Target, a YdhG-like domain-containing protein from Terriglobia: MAAPVPPPNPEHLKFLAVYGPEITDLALAVRRLVMEEARGAVELIYDAYSAVASGYSFTGRPSDACIHIAVYAKWVNLGFTHGADLPDPQGILQGTGRQVRHIRIASVDDLKRPFVRKFVKAAVARAIRSDKPAAPASVVRAIYARRRRPL

Starting minibinder: SEDEKKFKILDDLEDIVFRIEVTGKYDKNDVRNQLAHLIVTIGGKIKNKEIRERKKGLVEAFKEFLQ

Here is the predicted structure of the unmutated complex.
């Protein structure tokens, strides 16, 4: 049997609480999906100006994060650092950057669409690894500025 | 190197800012996602002065686009 997904860092929960229960629960559902596929990744947590964000890195270095979650007032973005390299024959991924792509998750129904987990799996499969993998952890990396209160 | 990875991330993000400034066209949720990407991948304390200053400029630019 697979080990359960690690519980959220208590500080991460405190940051998320400002979004109210519906968006908090959605953010945690997205986190569960990502961490189910990204076993062994370090979770890097940020309480930033525009969002509560987390990055997922198998090396523990922020620059190696393959996936991020960003929480906004009424939705969650699921970001793929090298999203342009992911198989996307239907053009579902959004973004105008050279590499970065994202999906907007506004509800549990959006999260249940099968392409979401497929993109996460593809991103994890392509993630940068090291010979000495970092120990799994969930850590607050930075608290930059007081975030705007969501309405 | 680690700094080389960050320089590539900065190059790509600065290209996005340039394209928005030239065309005047962008999607706000894409900008939100690019800012989140910047924060996550160039996060924490930054020792390299060039990386720190370029990140600061990008954050300022993206915040302006989100107003």
């Amino acid at each position: 049997m697979a080990a359960p997904v690690p519980p959220p860092n208590p500080e991460h929960l405190k940051f998320l609480a400002v979004y109210g229960p519906e968006i908090t629960d959605l953010a945690l559902a997205v986190r569960r999906l990502v961490m189910e596929e990204a076993r062994g990744a370090v979770e890097l947590i940020y309480d930033a100006y525009s969002a509560v964000a987390s990055g997922y890195s198998f090396t523990g270095r922020p620059s190696d994060a393959c996936i991020h979650i960003a929480v906004y007032a009424k939705w969650v973005n699921l970001g793929f650092t090298h999203g342009a390299d992911l198989p996307d024959p239907q053009g579902i991924l959004q973004g105008t950057g050279r590499q970065v792509r994202h999906i907007r998750i506004a509800s549990v129904d959006d999260l249940k669409r099968p392409f979401v987990r497929k993109f996460v799996k593809a991103a994890v499969a392509r993630a940068i690894r090291s010979d000495k993998p970092a120990a799994p952890a969930s850590v607050v990396r930075a608290i930059y500025a007081r975030r705007r209160r969501p309405l | 190197s680690e700094d080389e990875k960050k320089f590539k991330i900065l190059d790509d993000l600065e290209d996005i800012v340039f394209r928005i400034e030239v065309t005047g066209k962008y999607d706000k949720n894409d900008v939100r996602n690019q800012l989140a990407h910047l924060i996550v991948t160039i996060g924490g304390k930054i020792k390299n002065k060039e990386i720190r200053e370029r990140k600061k400029g990008l954050v300022e630019a993206f915040k302006e686009f989100l107003q």

All structures and binding effects described here are computed estimates that would need to be confirmed by experiment.

## Candidate 1

The predicted effect of the binder edit Val40→Ile on binding is detrimental. Val40, in helix 2, lies against the target's Tyr46, Gly55 and His68 and makes a backbone hydrogen bond to Tyr46. Isoleucine keeps these contacts and reaches target Ala53 and Ser54. Elsewhere, binder Asp15 gains a salt bridge to target Arg98, while binder Gly44 loses its hydrogen bond to target Tyr144. The extra methyl group may crowd a site that valine already fills, and the starting sequence remains the working design.

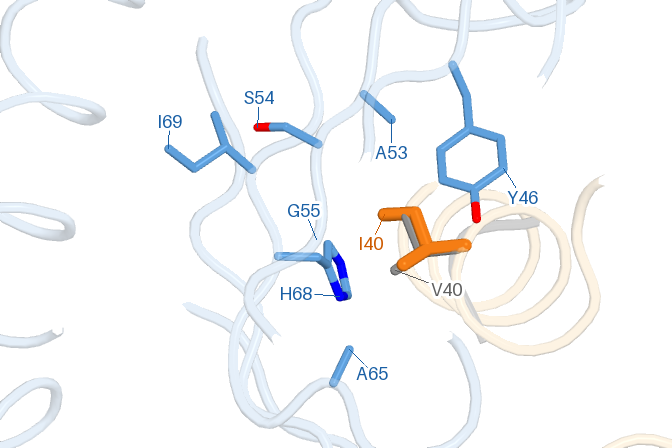
Val40→Ile near target Tyr46, Gly55 and His68, with the old side chain gray, the new one orange and target residues blue. These views use one predicted model apiece and draw its polar contacts as dashes; the text goes by what most predictions agree on, which may be fewer bonds.

## Candidate 2

With Arg32→Leu, the binder is predicted to bind the target more readily. Both residues at this helix 2 position rest against the target's Tyr72 and Trp75 and hydrogen-bond to Tyr72 through the backbone. Binder Ala36 also comes into contact with target His68. Leucine plausibly suits the aromatic patch because it supplies nonpolar surface without a charge that needs solvating. The edit enters the working design.

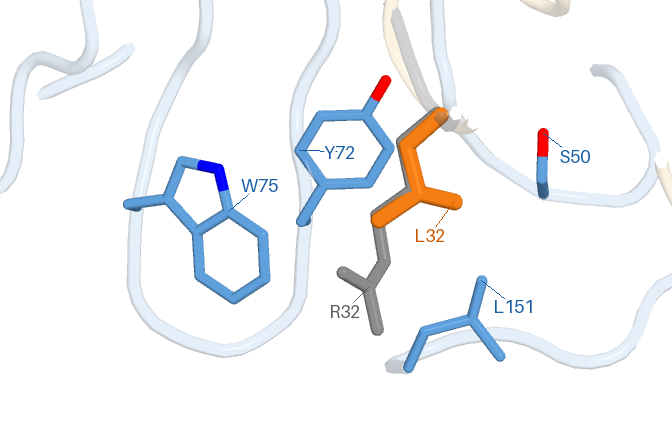
Arg32→Leu beside target Tyr72, Trp75 and Leu151.

## Candidate 3

Introduced into the working design, Arg19→Phe, Asn29→Phe, Asp30→Asn and Ala36→Leu produce a large loss in predicted binding. The variant cannot be placed reliably on the target, so only the old contacts are informative. Binder Arg19 and Asp30 hydrogen-bond to target Thr96, Asn29 bonds to target Trp75 and Asn77, and Ala36 meets target His68. Lost polar bonds or added bulk could be responsible, but no edit is isolated and none is kept.

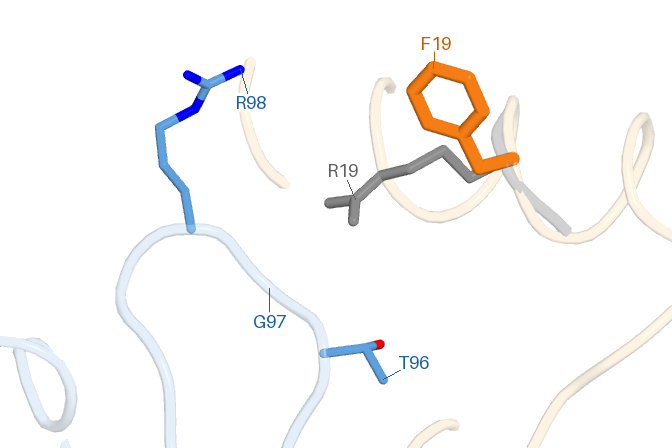
Arg19→Phe laid onto the earlier design's pose, near target Thr96, Gly97 and Arg98.

## Candidate 4

Carrying Val40→Ile and Thr41→Ala, the binder is expected to attach less firmly. Ile40 adds a contact with target Ala53. Thr41, also in helix 2, shares a backbone hydrogen bond with target Ser63, whereas alanine only grazes target Pro62 and Ser63. Binder Asn29 gains a hydrogen bond to target His102, but Ala36 parts from target His68. Either edit could contribute, and both are dropped.

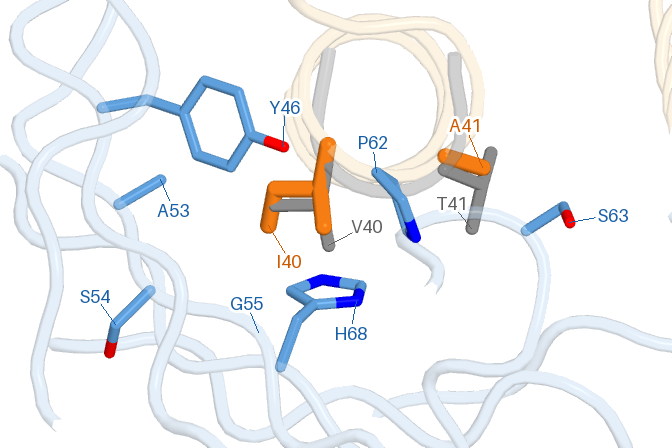
Val40→Ile and Thr41→Ala with target Tyr46, Pro62, Ser63 and His68.

## Candidate 5

Per the model, Val40→Ile alone, now in the Leu32 background, probably impairs recognition of the target. Isoleucine again adds target Ala53 to valine's contacts, and binder Ala36 again loses target His68. This suggests that the larger side chain shifts the neighboring helical turn. Val40 stays.

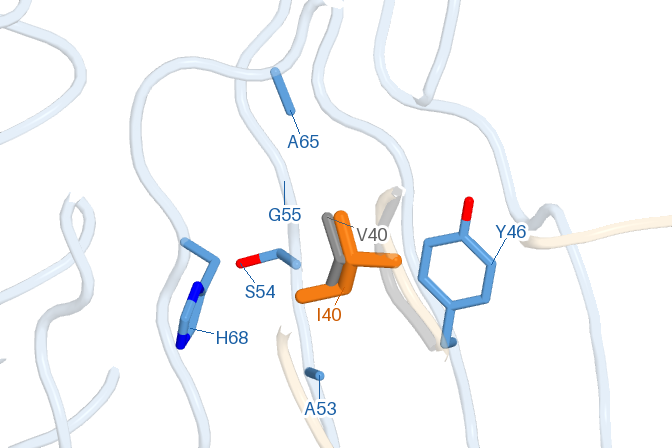
Val40→Ile among target Tyr46, Ala53, Gly55 and His68.

## Candidate 6

The computed effect of Phe18→Ala on binding is favorable. Neither residue at this helix 1 position makes a lasting contact with the target, so the contacts do not explain the gain. Alanine's high helix propensity may help the binder's own fold. The edit is carried forward.

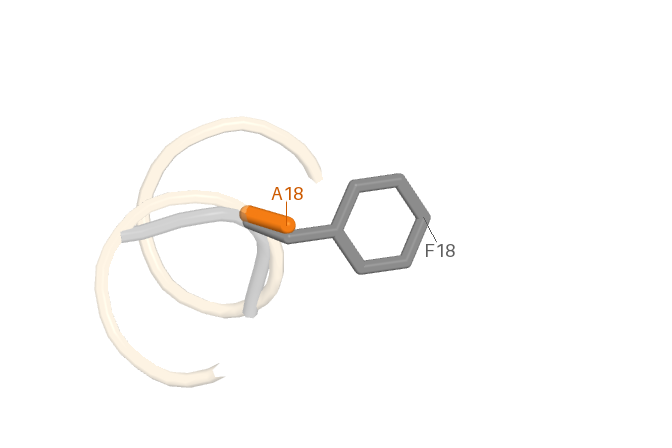
Phe18→Ala, with no target residue close enough to be drawn.

## Candidate 7

With Asp15→Ser, Asn29→Gly, Gln34→Met and Val59→Ala, the binder is predicted to bind far less readily, and its position on the target becomes uncertain. In the working design, Asp15 pairs with target Arg98, Asn29 hydrogen-bonds to target Trp75 and Asn77, Gln34 skims target Thr96, Gly97 and Val100, and Val59 in helix 3 touches target Tyr49. The edits remove several interacting groups, and glycine may also loosen helix 2. Their effects cannot be separated, and all are discarded.

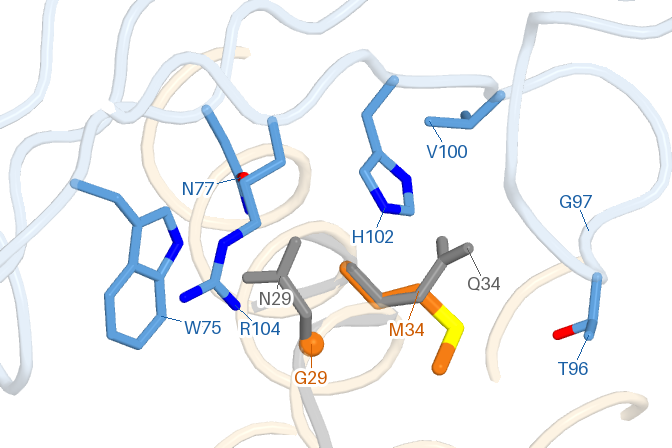
Asn29→Gly and Gln34→Met laid onto the earlier design's pose, near target Trp75, Asn77 and Val100.

## Candidate 8

Introduced alone into the working design, Thr41→Ala produces a large loss in modelled binding. The backbone hydrogen bond to target Ser63 survives. Binder Asn29 gains a bond to target His102, and Asp30 loses its close packing with target Thr96. These modest changes do not account for the size of the loss. Thr41 is retained.

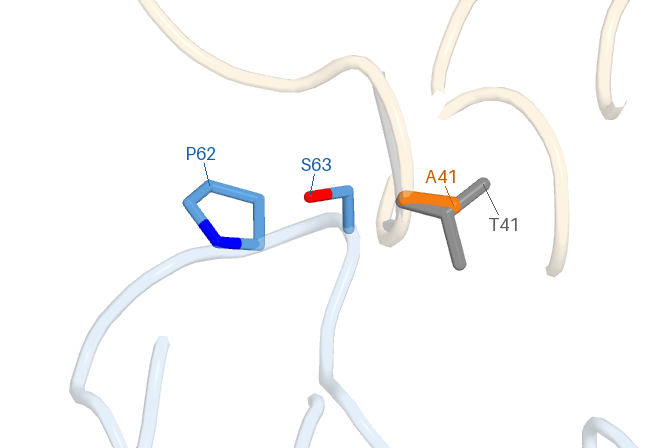
Thr41→Ala beside target Pro62 and Ser63.

## Candidate 9

Carrying Ile39→Val, the binder is expected to attach much less firmly. Ile39, in helix 2, nestles against the target's Tyr46, Ala48 and Tyr49. Valine keeps the first two but meets target Tyr144 in place of Tyr49. Being one carbon shorter, it probably fills this tyrosine-rich site less completely. The working design keeps isoleucine.

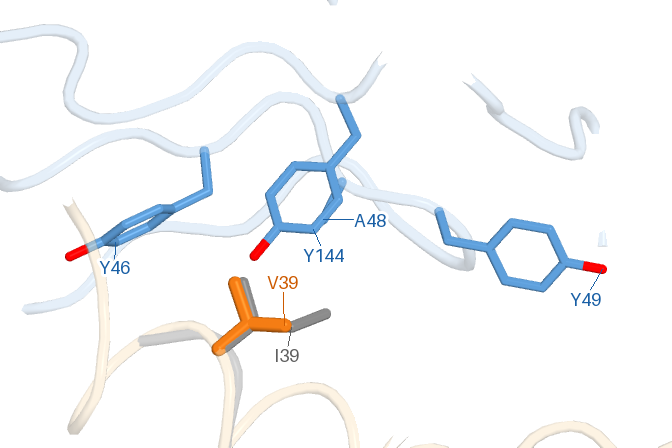
Ile39→Val among target Tyr46, Ala48, Tyr49 and Tyr144.

## Candidate 10

Per the model, Ile16→Tyr, Gln34→Met, Val40→Ile and Lys63→Leu together probably enhance recognition of the target. In helix 1, Tyr16 covers target Thr96 as well as Gly97, which isoleucine already reached. Met34 settles against target Val100, which glutamine only brushed, and Ile40 adds target Ala53 and Ser54. In helix 3, Leu63 keeps lysine's contact with target Tyr49 without the charge. Binder Asn29 gains a hydrogen bond to target His102, while Asp30 loses packing with target Thr96.

Better nonpolar coverage is a plausible cause, though no edit can be credited individually, and Ile40 may be a passenger given its earlier results. All four enter the working design.

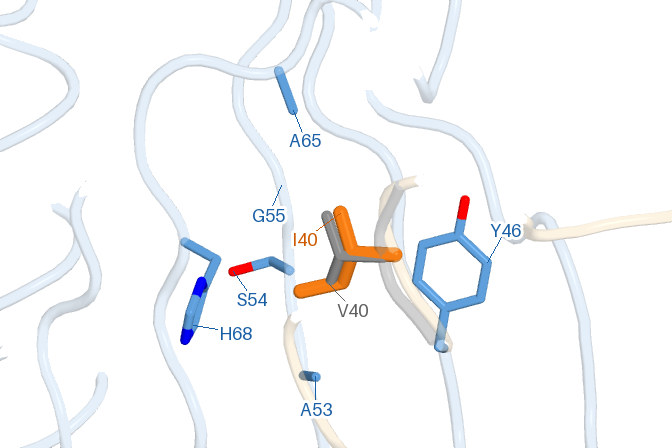
Val40→Ile with target Tyr46, Ala53, Ser54, Gly55 and His68.

## Candidate 11

The predicted effect of Thr41→Ala in this new background is detrimental. Both residues make the backbone hydrogen bond to target Ser63, so the contacts again offer no explanation. Threonine's branched, hydroxyl-bearing side chain may support the local shape of helix 2, and it stays.

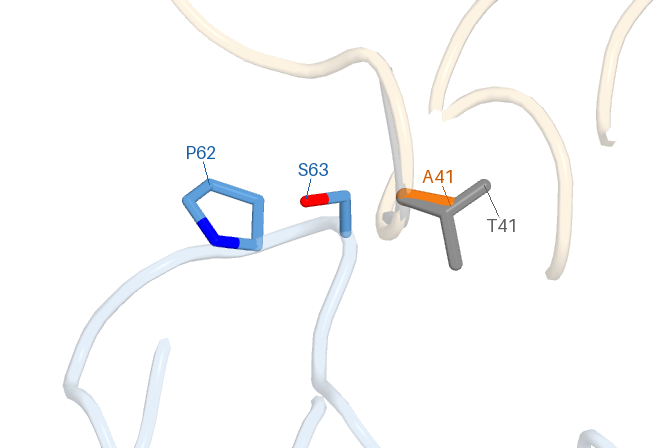
Thr41→Ala next to target Pro62 and Ser63.

## Candidate 12

With Tyr16→Ile and Arg19→Glu, the binder is predicted to bind less readily. Ile16 retains target Gly97 but gives up Thr96. Glu19 makes no lasting contact and, as a carboxylate, cannot donate the hydrogen bond that arginine offers to the Thr96 backbone. Binder Asp30 regains packing with Thr96, but Ile9 and Met34 lose target Ser63 and Val100, respectively. Helix 1 appears less well anchored, and neither edit is kept.

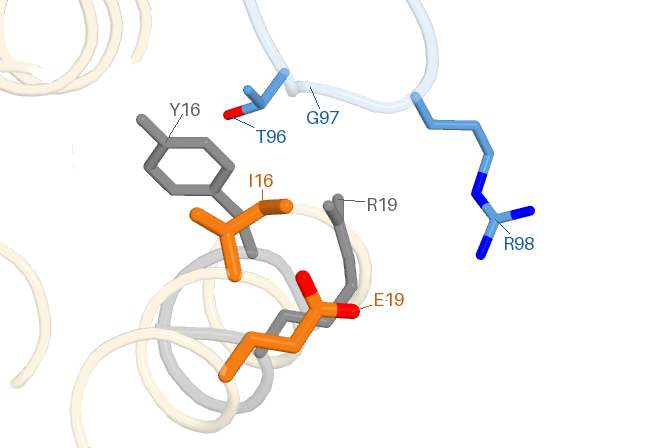
Tyr16→Ile and Arg19→Glu near target Thr96, Gly97 and Arg98.

## Candidate 13

Introduced into the working design, Glu2→Gln, Asp12→Glu, Asn33→Tyr and Thr41→Val produce a large loss in predicted binding, leaving no dependable model of the complex. Binder Glu2 and Asp12 had formed salt bridges with target Arg61 and Arg98, respectively, and Thr41 had bonded to target Ser63. Asn33 had hydrogen-bonded to target His68 while lying against His102. Tyrosine may be too large for that space, although any of the edits could be responsible. The working design is unchanged.

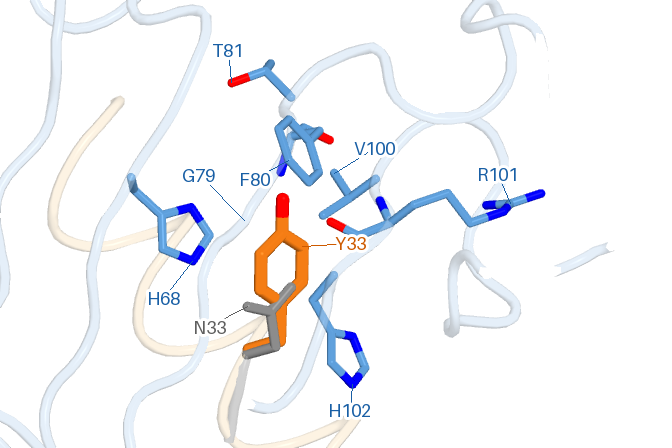
Asn33→Tyr laid onto the earlier design's pose, near target His68, Val100 and His102.

## Candidate 14

Carrying Arg19→Val, the binder is expected to attach much less firmly. Valine cannot replace arginine's hydrogen bond to the backbone of target Thr96, and binder Leu63 also loses target Tyr49. This isolated edit suggests that position 19 needs a long hydrogen-bond donor, consistent with the losses in the variants containing phenylalanine or glutamate there. Arg19 is retained.

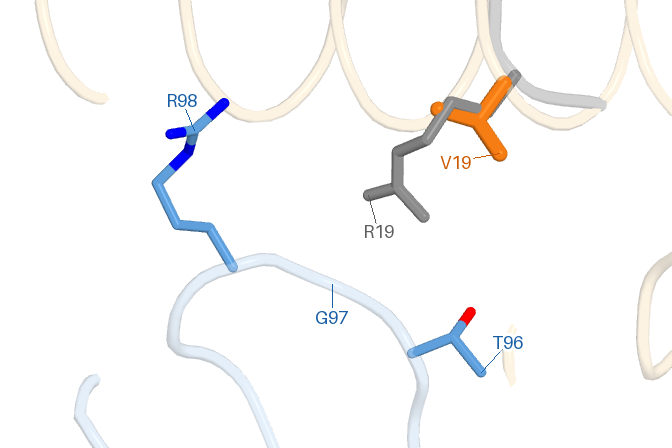
Arg19→Val near target Thr96, Gly97 and Arg98.

## Candidate 15

Per the model, Lys5→Val, Tyr16→Ser, Ile40→Phe and Leu63→Asp probably impair recognition severely, and no trustworthy binding arrangement emerges. The edits remove binder Lys5's salt bridge to target Asp64 and the Tyr16 ring that covers target Thr96 and Gly97. They also place a charge at the position facing target Tyr49 and a bulky ring at the one facing Tyr46 and His68. Each is a plausible liability, and none is carried forward.

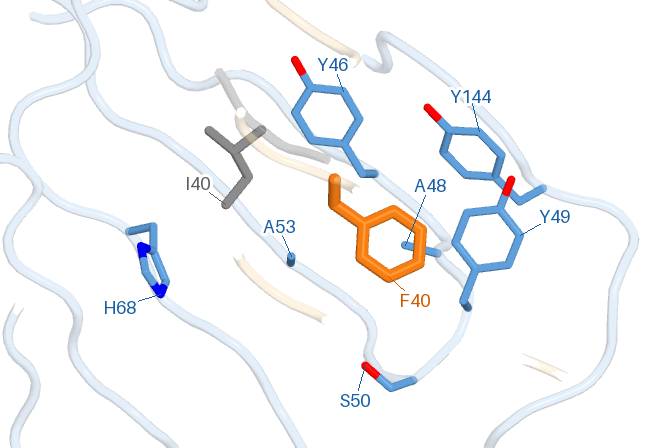
Ile40→Phe laid onto the earlier design's pose, near target Tyr46, Ala53 and His68.

## Candidate 16

The computed effect of Val22→Ala with Ile40→Val on binding is favorable. Position 22, in helix 1, has no persistent target contact with either residue. Val40 gives up target Ala53 and Ser54 but keeps Tyr46, Gly55 and His68, and binder Ala36 regains His68. This agrees with the earlier preference for valine, although Ala22 may also contribute. Both edits are kept.

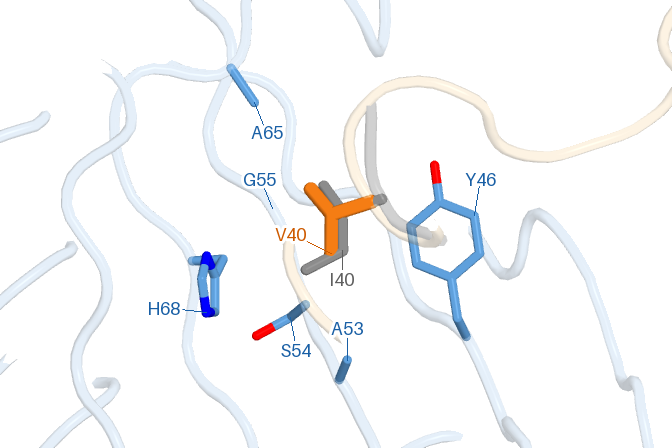
Ile40→Val among target Tyr46, Gly55 and His68.

## Final design

Candidate 16 is the best design overall: SEDEKKFKILDDLEDYVARIEATGKYDKNDVLNMLAHLIVTIGGKIKNKEIRERKKGLVEAFLEFLQ

It differs from the start by Ile16→Tyr, Phe18→Ala, Val22→Ala, Arg32→Leu, Gln34→Met and Lys63→Leu. Its predicted binding is far better, and its interface is modelled with confidence.

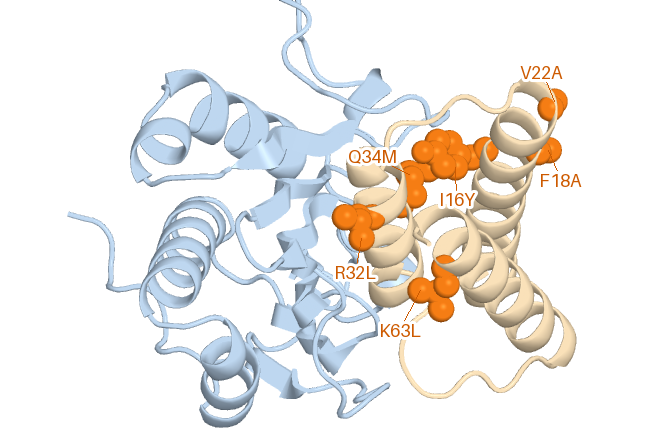
The final complex, with the target pale blue, the binder pale orange and side chains that differ from the start as orange spheres.

## What the target favors

The predictions favor a binder whose helix 2 presents closely fitted nonpolar side chains: leucine at 32 against target Tyr72 and Trp75, isoleucine at 39 among Tyr46, Ala48, Tyr49 and Tyr144, and valine at 40 against Tyr46, Gly55 and His68. They also favor threonine at 41, beside target Ser63, and arginine at 19 to reach the backbone of target Thr96.

Binder Tyr16, Met34 and Leu63, which cover target Thr96 and Gly97, Val100, and Tyr49, respectively, are supported only as a group. The polar contacts of binder Asn29, Asp30 and Asn33 with target Trp75, Asn77, Thr96, His68 and His102 look worth preserving, as do those of binder Glu2, Lys5 and Asp12 with target Arg61, Ser63, Asp64 and Arg98, although none was tested alone. Away from the interface, alanine is favored at binder position 18 and possibly at 22.

The predictions argue against shortening the binder's side chains at 39 or 41, removing the donor at 19, or enlarging the side chain at 40, where touching more of the target does not by itself improve computed binding.